Engineer: A tyrosine on a helix of the bacterial protein HicA sits at the centre of our site, touched by several residues of a nanobody. Numbering runs sequentially along each chain, not by an antibody scheme.

The HicA target: MNSKHRRTLEAIFAKLTSGSLQWSRIEALLIAAGCRVVEGEGSSVTFENGGKRAYFHRPHPGKEALRYRVIAVREFLEQIGVKP

The starting binder: EVQLVESGGRLVRTGGSLRLSCAASGLTGDSLVTSWFRQAPGKEREVVADIASLDGEYQHADFVKGRFTISRDNAKNTVYLQMNSLKPEDTAVYYCARGKAYAMPDELHWGQGTQVTVSS

A model of the two together, with the target as the first chain:
Amino acid sequence: MNSKHRRTLEAIFAKLTSGSLQWSRIEALLIAAGCRVVEGEGSSVTFENGGKRAYFHRPHPGKEALRYRVIAVREFLEQIGVKP
Amino acid sequence: EVQLVESGGRLVRTGGSLRLSCAASGLTGDSLVTSWFRQAPGKEREVVADIASLDGEYQHADFVKGRFTISRDNAKNTVYLQMNSLKPEDTAVYYCARGKAYAMPDELHWGQGTQVTVSS
Repeated sequence: MNSKHRRTLEAIFAKLTSGSLQWSRIEALLIAAGCRVVEGEGSSVTFENGGKRAYFHRPHPGKEALRYRVIAVREFLEQIGVKP
Repeated sequence: EVQLVESGGRLVRTGGSLRLSCAASGLTGDSLVTSWFRQAPGKEREVVADIASLDGEYQHADFVKGRFTISRDNAKNTVYLQMNSLKPEDTAVYYCARGKAYAMPDELHWGQGTQVTVSS
């Protein structure tokens, strides 16, 4: 993990959930944390790590992740043992 | 018992409007997300829109951008899909589903579906 990944991880875990976090940065962090990416139908994507799975619908390319999506990513990262 | 019941699907003309309802019982919680999916004959099920229970934050699929609006009424434990400017391509069975925001589709609670048919 590089410094950009660490900043993204810190933003995901921030007490005040960011509404400006780019989905592409979240996805890059998940990959850097060891998740496998499985492409699904349309905008759907699944991340896998250690038998745990998380399913998401990607926003438009270049769009920010909605806050409830950031919270969901945080919960998944906790399940796979990834913390800032 | 957890139940999701869709209603409001019917036949409408191209350019018409419909409002679908998803009434839920026994399935509440701040961390839940309710989604509308659709499945046309011979096609895979695809997400249309979703909305967070806690704060009402929502997202729509690109193919319905500007035409469909998801909304909720937490007091009635009901989620709505307002469908405007309908096209024949919107013909499908519409399903609501509820679960955690990152849940796999087979981990969601699903309704039985409501048929929407858009005629030329």

Analyst: That tyrosine is the target's Y68. The structures are computed, as is every verdict on whether a mutation helps, harms or preserves binding; nothing is measured.

Engineer: The binder's L108, in CDR3, has no steady contact with the target. Tell me whether L108->R affects binding.

Analyst: It seems to: predicted binding improves, and this becomes the current lead. R108 only grazes the target's Y55, which hardly explains the gain. A charged side chain may suit this edge of the interface better than a greasy one.

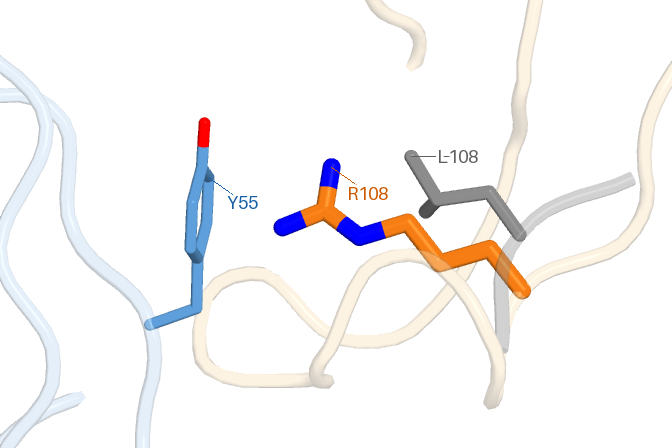
L108->R beside target Y55, with the old side chain gray, the new one orange and the target blue. Throughout, dashed lines are the polar contacts of just the one model drawn; the description keeps to bonds found in a majority of the models.

Engineer: In CDR2, Q59 rests on target H57 and hydrogen-bonds to the backbone of H57 and R58. In CDR3, A101 lies against target Y68. What happens with Q59->I and A101->K?

Analyst: Predicted binding deteriorates sharply, and no reliable pose emerges. Isoleucine cannot make glutamine's side-chain hydrogen bonds, and lysine may crowd Y68, so either could be responsible.

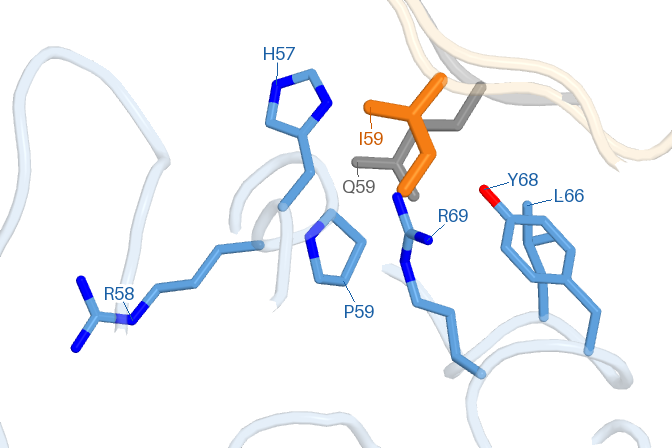
Q59->I among target H57, R58, P59 and R69.

Engineer: E57 in CDR2 lies along target L66, R67 and Y68, bonding to the backbone of the last two, while A103 in CDR3 brushes target Y55. Could you check whether E57->L with A103->L makes a stronger partner?

Analyst: No, it is predicted to be weaker. L57 touches only R67, and L103 still just brushes Y55. Losing the backbone bonds may matter in this setting, but the step doesn't separate the mutations.

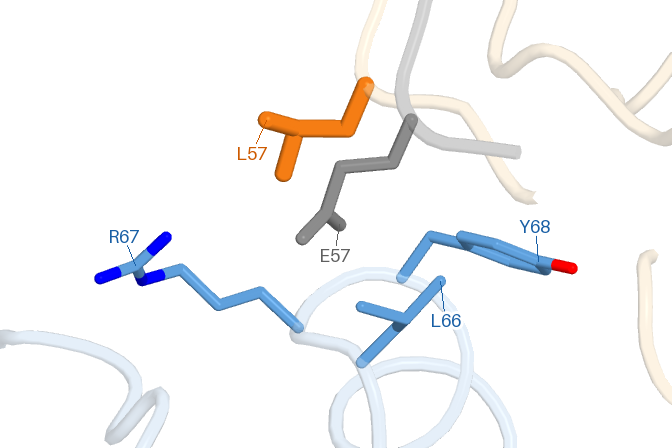
E57->L beside target L66, R67 and Y68.

Engineer: Y102 in CDR3 pairs backbone to backbone with target Y55 and contacts A54, F56, A72, E75 and Q79. Does Y102->V affect binding?

Analyst: It seems to: modelled binding weakens greatly. V102 keeps the backbone pairing and the contacts with A54, F56 and A72, but no longer reaches E75 or Q79. A branched side chain with no polar group may fit poorly between the target's strand and helix.

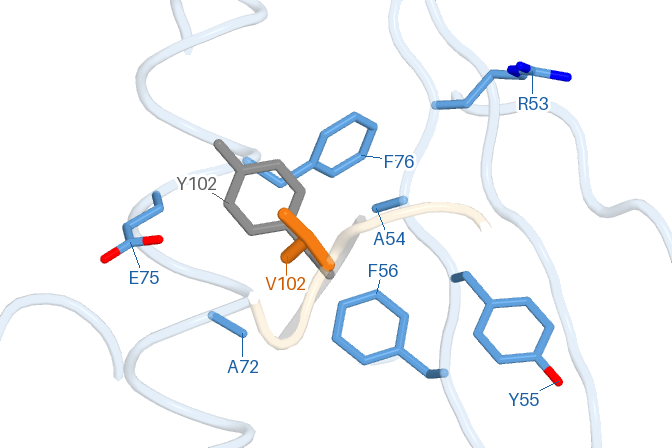
Y102->V among target A54, Y55, F56, A72 and E75.

Engineer: Further along CDR3, M104 covers target T46, R53 and Y55, and P105 sits on Y55. What happens when the binder carries M104->Y and P105->F?

Analyst: Binding is expected to deteriorate. F105 still meets Y55, but Y104 retains only T46 and R53. Rigid rings may follow this strand surface less closely than flexible methionine and compact proline.

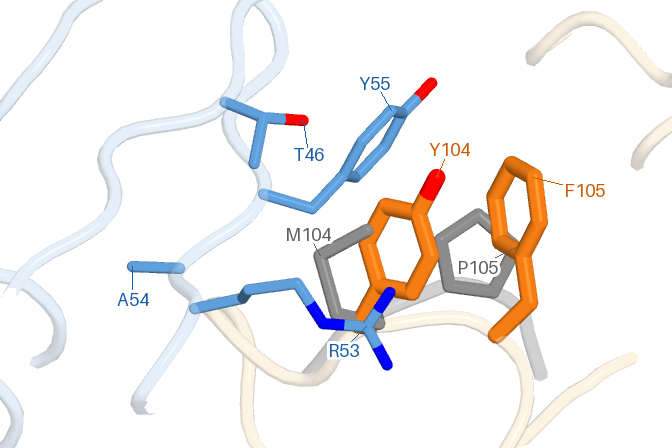
M104->Y and P105->F against target T46, R53 and Y55.

Engineer: D50 in CDR2 hydrogen-bonds to target H57 and forms a salt bridge with R69, and the binder's R108 grazes target Y55. Would D50->N with R108->V give HicA a stronger partner?

Analyst: No, a far weaker one by prediction, with no dependable pose. Neutralizing D50 would remove its salt bridge, and valine may forfeit what arginine gained in the first step. Both could contribute.

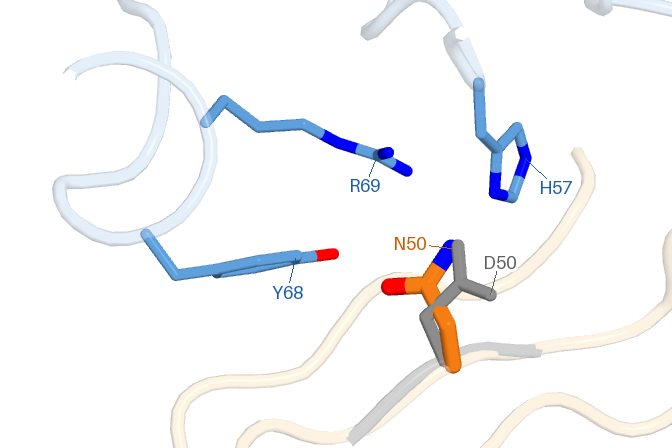
D50->N laid onto the earlier design's pose, near target H57, Y68 and R69.

Engineer: Take the binder's A101, against target Y68, and its R108, at the edge of target Y55. Tell me whether A101->V with R108->I changes binding.

Analyst: Computed binding weakens greatly, and the complex is too uncertain to read contacts from. There may be little room at 101, though giving up arginine is again a competing explanation.

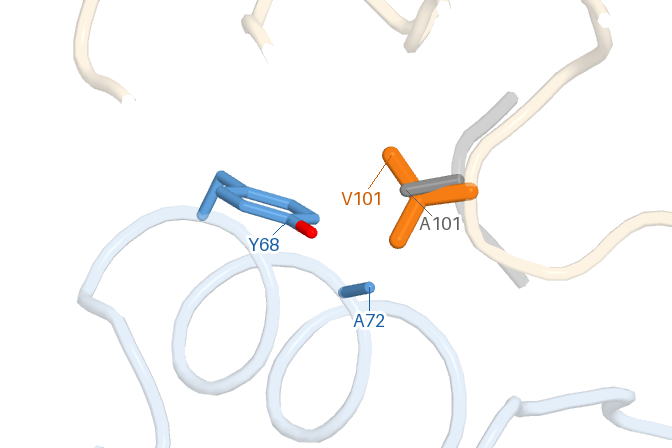
A101->V near target Y68 and A72.

Engineer: S31 in CDR1 scarcely reaches target E75, and Y58 in CDR2 skims target L66. What do S31->R and Y58->A do to binding?

Analyst: It probably stays level in the predictions, so neither is kept. R31 leans on target I71 and forms a salt bridge with E75, while A58 still skims L66. The bridge may barely repay the cost of pulling charges from water, or the mutations may offset each other.

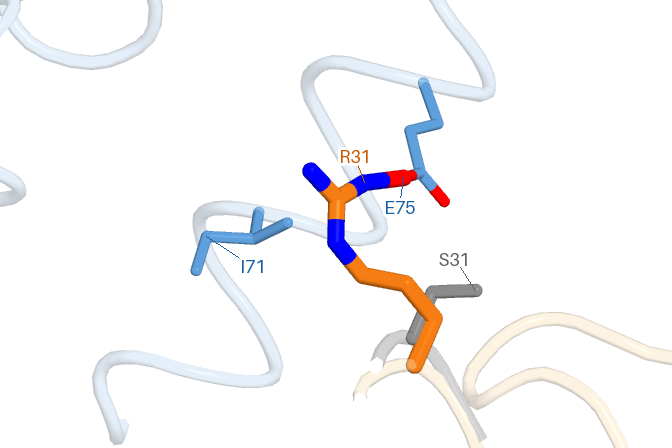
S31->R beside target I71 and E75.

Engineer: A52 in CDR2 and A101 in CDR3 both touch target Y68. Could you check whether A52->W with A101->V beats the current lead?

Analyst: No, the modelled partner is much weaker. Both still touch Y68, with W52 adding target I71 and V101 adding A72, and binder E107 gains a salt bridge to target R53. But the binder's V33 leaves Y68, its D50 loses the bridge to target R69, and its Q59 stops resting on target H57. Extra bulk around Y68 plausibly pushes other contacts apart.

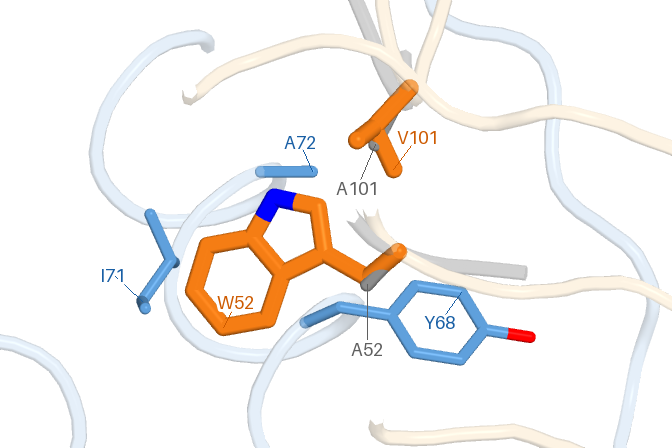
A52->W and A101->V around target Y68, I71 and A72.

Engineer: The binder's E57 holds the target backbone at R67 and Y68, and its P105 rests on target Y55. Do E57->Y and P105->I affect binding?

Analyst: They seem to: predicted binding falls steeply, with no trustworthy pose. A ring may not fit where glutamate meets the backbone, and removing proline may loosen CDR3, but neither idea is tested alone.

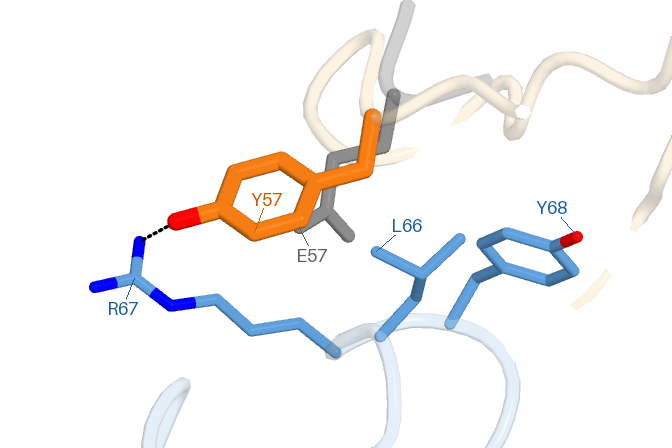
E57->Y beside target L66, R67 and Y68.

Engineer: Return to the binder's S31, just short of a firm contact with target E75, and its Y102, spanning the target's strand and helix. What happens with S31->N and Y102->N?

Analyst: Binding is predicted to improve, and both join the current lead. N31 settles against target I71. N102 keeps the pairing with Y55 and the contacts with A54, F56 and A72, and adds a hydrogen bond to the A72 backbone. Valine keeps the same packing without that bond, so polarity may count for more than size here, although N31 could share the credit.

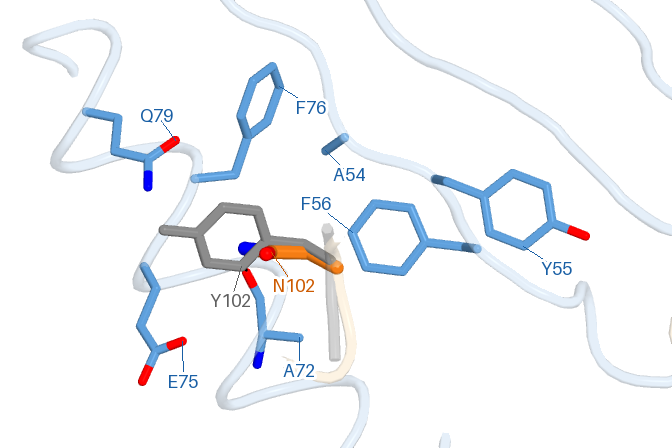
Y102->N among target A54, Y55, F56 and A72.

Engineer: Neither S53 in CDR2 nor K100 in CDR3 makes lasting contact with HicA. Do S53->D and K100->H give it a stronger partner?

Analyst: Yes, a stronger one as computed, and both are carried forward. H100 lies against target A72 and E75 and hydrogen-bonds to E75, while binder L54 now reaches target R67 and Y68. Histidine looks the likelier contributor, but D53, still out of contact, might help position its neighbour L54.

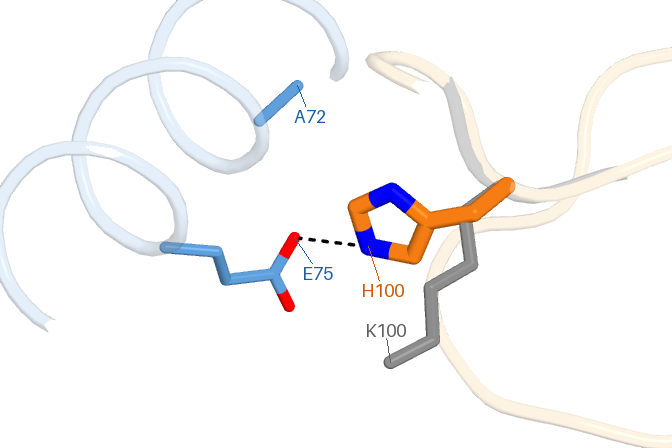
K100->H beside target A72 and E75.

Engineer: The binder's Q59 now hydrogen-bonds to target H57, R69 and the R58 backbone and touches P59, while its R108 rests on target Y55. Tell me whether Q59->W with R108->L matters.

Analyst: It seems to: modelled binding is much weaker, and the pose shifts. W59 touches only target L66, L108 has no steady contact, and binder D50 moves from target H57 to Y68 and R69. Losing glutamine's polar network probably hurts, on top of reversing the first step.

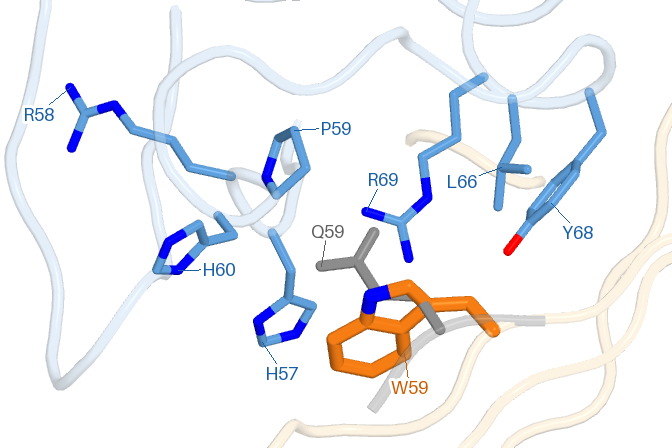
Q59->W among target H57, R58, P59, L66 and R69.

Engineer: The binder's D50 bonds to target H57, and its E57 still grips the target stretch from L66 to Y68. What happens with D50->E and E57->L?

Analyst: Binding is expected to stay about level, and the current lead stands. E50 trades H57 for packing and a hydrogen bond with Y68, plus a salt bridge to R69. L57 touches L66 and Y68 without the backbone bonds. The longer acid may compensate for that loss, or E57->L may cost little and A103->L explain the earlier decline.

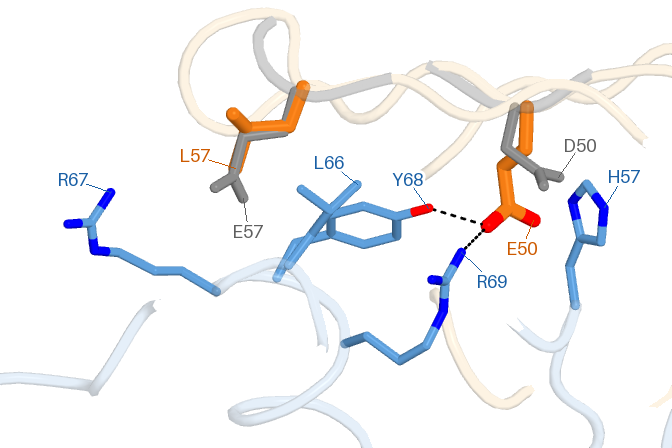
D50->E and E57->L near target H57, L66, R67, Y68 and R69.

Engineer: The binder's M104 still stretches across target T46, R53 and Y55. Could you check whether M104->G alone makes a stronger partner?

Analyst: No, a far weaker one in the predictions. G104 keeps only a glancing contact with Y55. Removing the side chain uncovers that strand surface and may also make the loop too flexible.

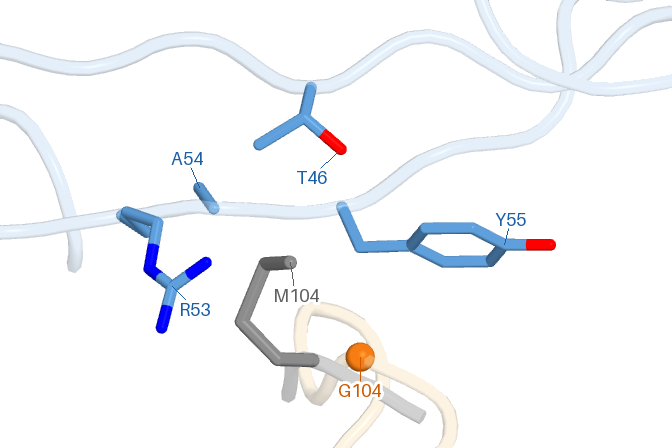
M104->G against target T46, R53 and Y55.

Engineer: The binder's N31 touches target I71 and hydrogen-bonds to E75 and the Y68 backbone, and its A103 brushes target Y55. Do N31->Q and A103->Y affect binding?

Analyst: They seem to: computed binding weakens greatly. Q31 engages only E75, and binder H100 loses its packing there, while Y103 gains nothing at Y55. Glutamine may be too long for asparagine's bonding arrangement, though bulk at 103 could also be to blame.

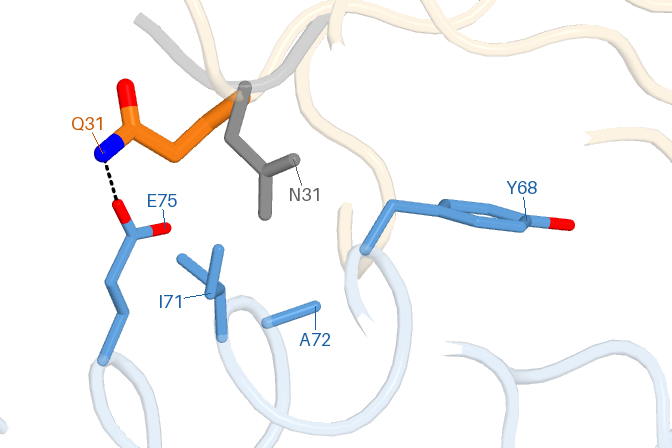
N31->Q near target Y68, I71 and E75.

Engineer: Which variant ranks highest overall?

Analyst: The one carrying S31->N, S53->D, K100->H, Y102->N and L108->R. It is predicted to bind far better than the start, with a confidently modelled interface.

Its sequence: EVQLVESGGRLVRTGGSLRLSCAASGLTGDNLVTSWFRQAPGKEREVVADIADLDGEYQHADFVKGRFTISRDNAKNTVYLQMNSLKPEDTAVYYCARGHANAMPDERHWGQGTQVTVSS

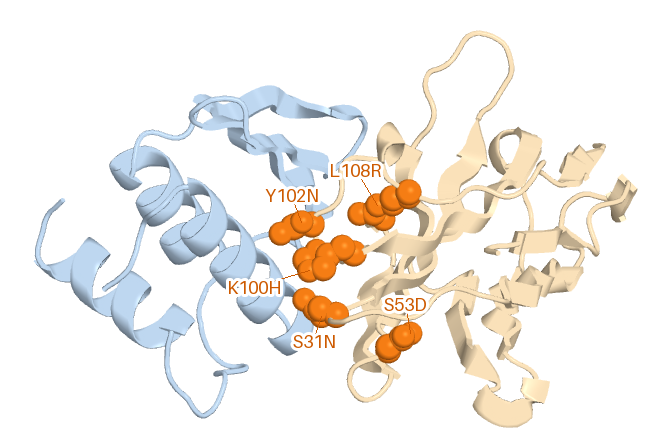
The whole final complex, with the target pale blue, the binder pale orange and side chains that differ from the start as orange spheres.

Engineer: So what does HicA want from a binder?

Analyst: Around target Y68, the predictions favor small binder residues at 52 and 101, flanked by V33 and L54. Along that helix they favor compact hydrogen-bonding side chains, the binder's N31, H100 and N102, with the backbone of 102 paired to target Y55. The target's strand face suits a flexible hydrophobic methionine at 104, with proline at 105 and arginine at 108. In CDR2 they favor glutamine at 59 for target H57, R58 and R69, an acid at 50, and glutamate at 57, though leucine is tolerated there alongside E50.

They disfavor valine at 102 and glycine at 104, and prefer arginine to leucine at 108, each shown by a single mutation. On the less certain evidence of paired mutations, they also disfavor added bulk at 52, 101 or 103, large replacements for P105, and hydrophobic residues at 59.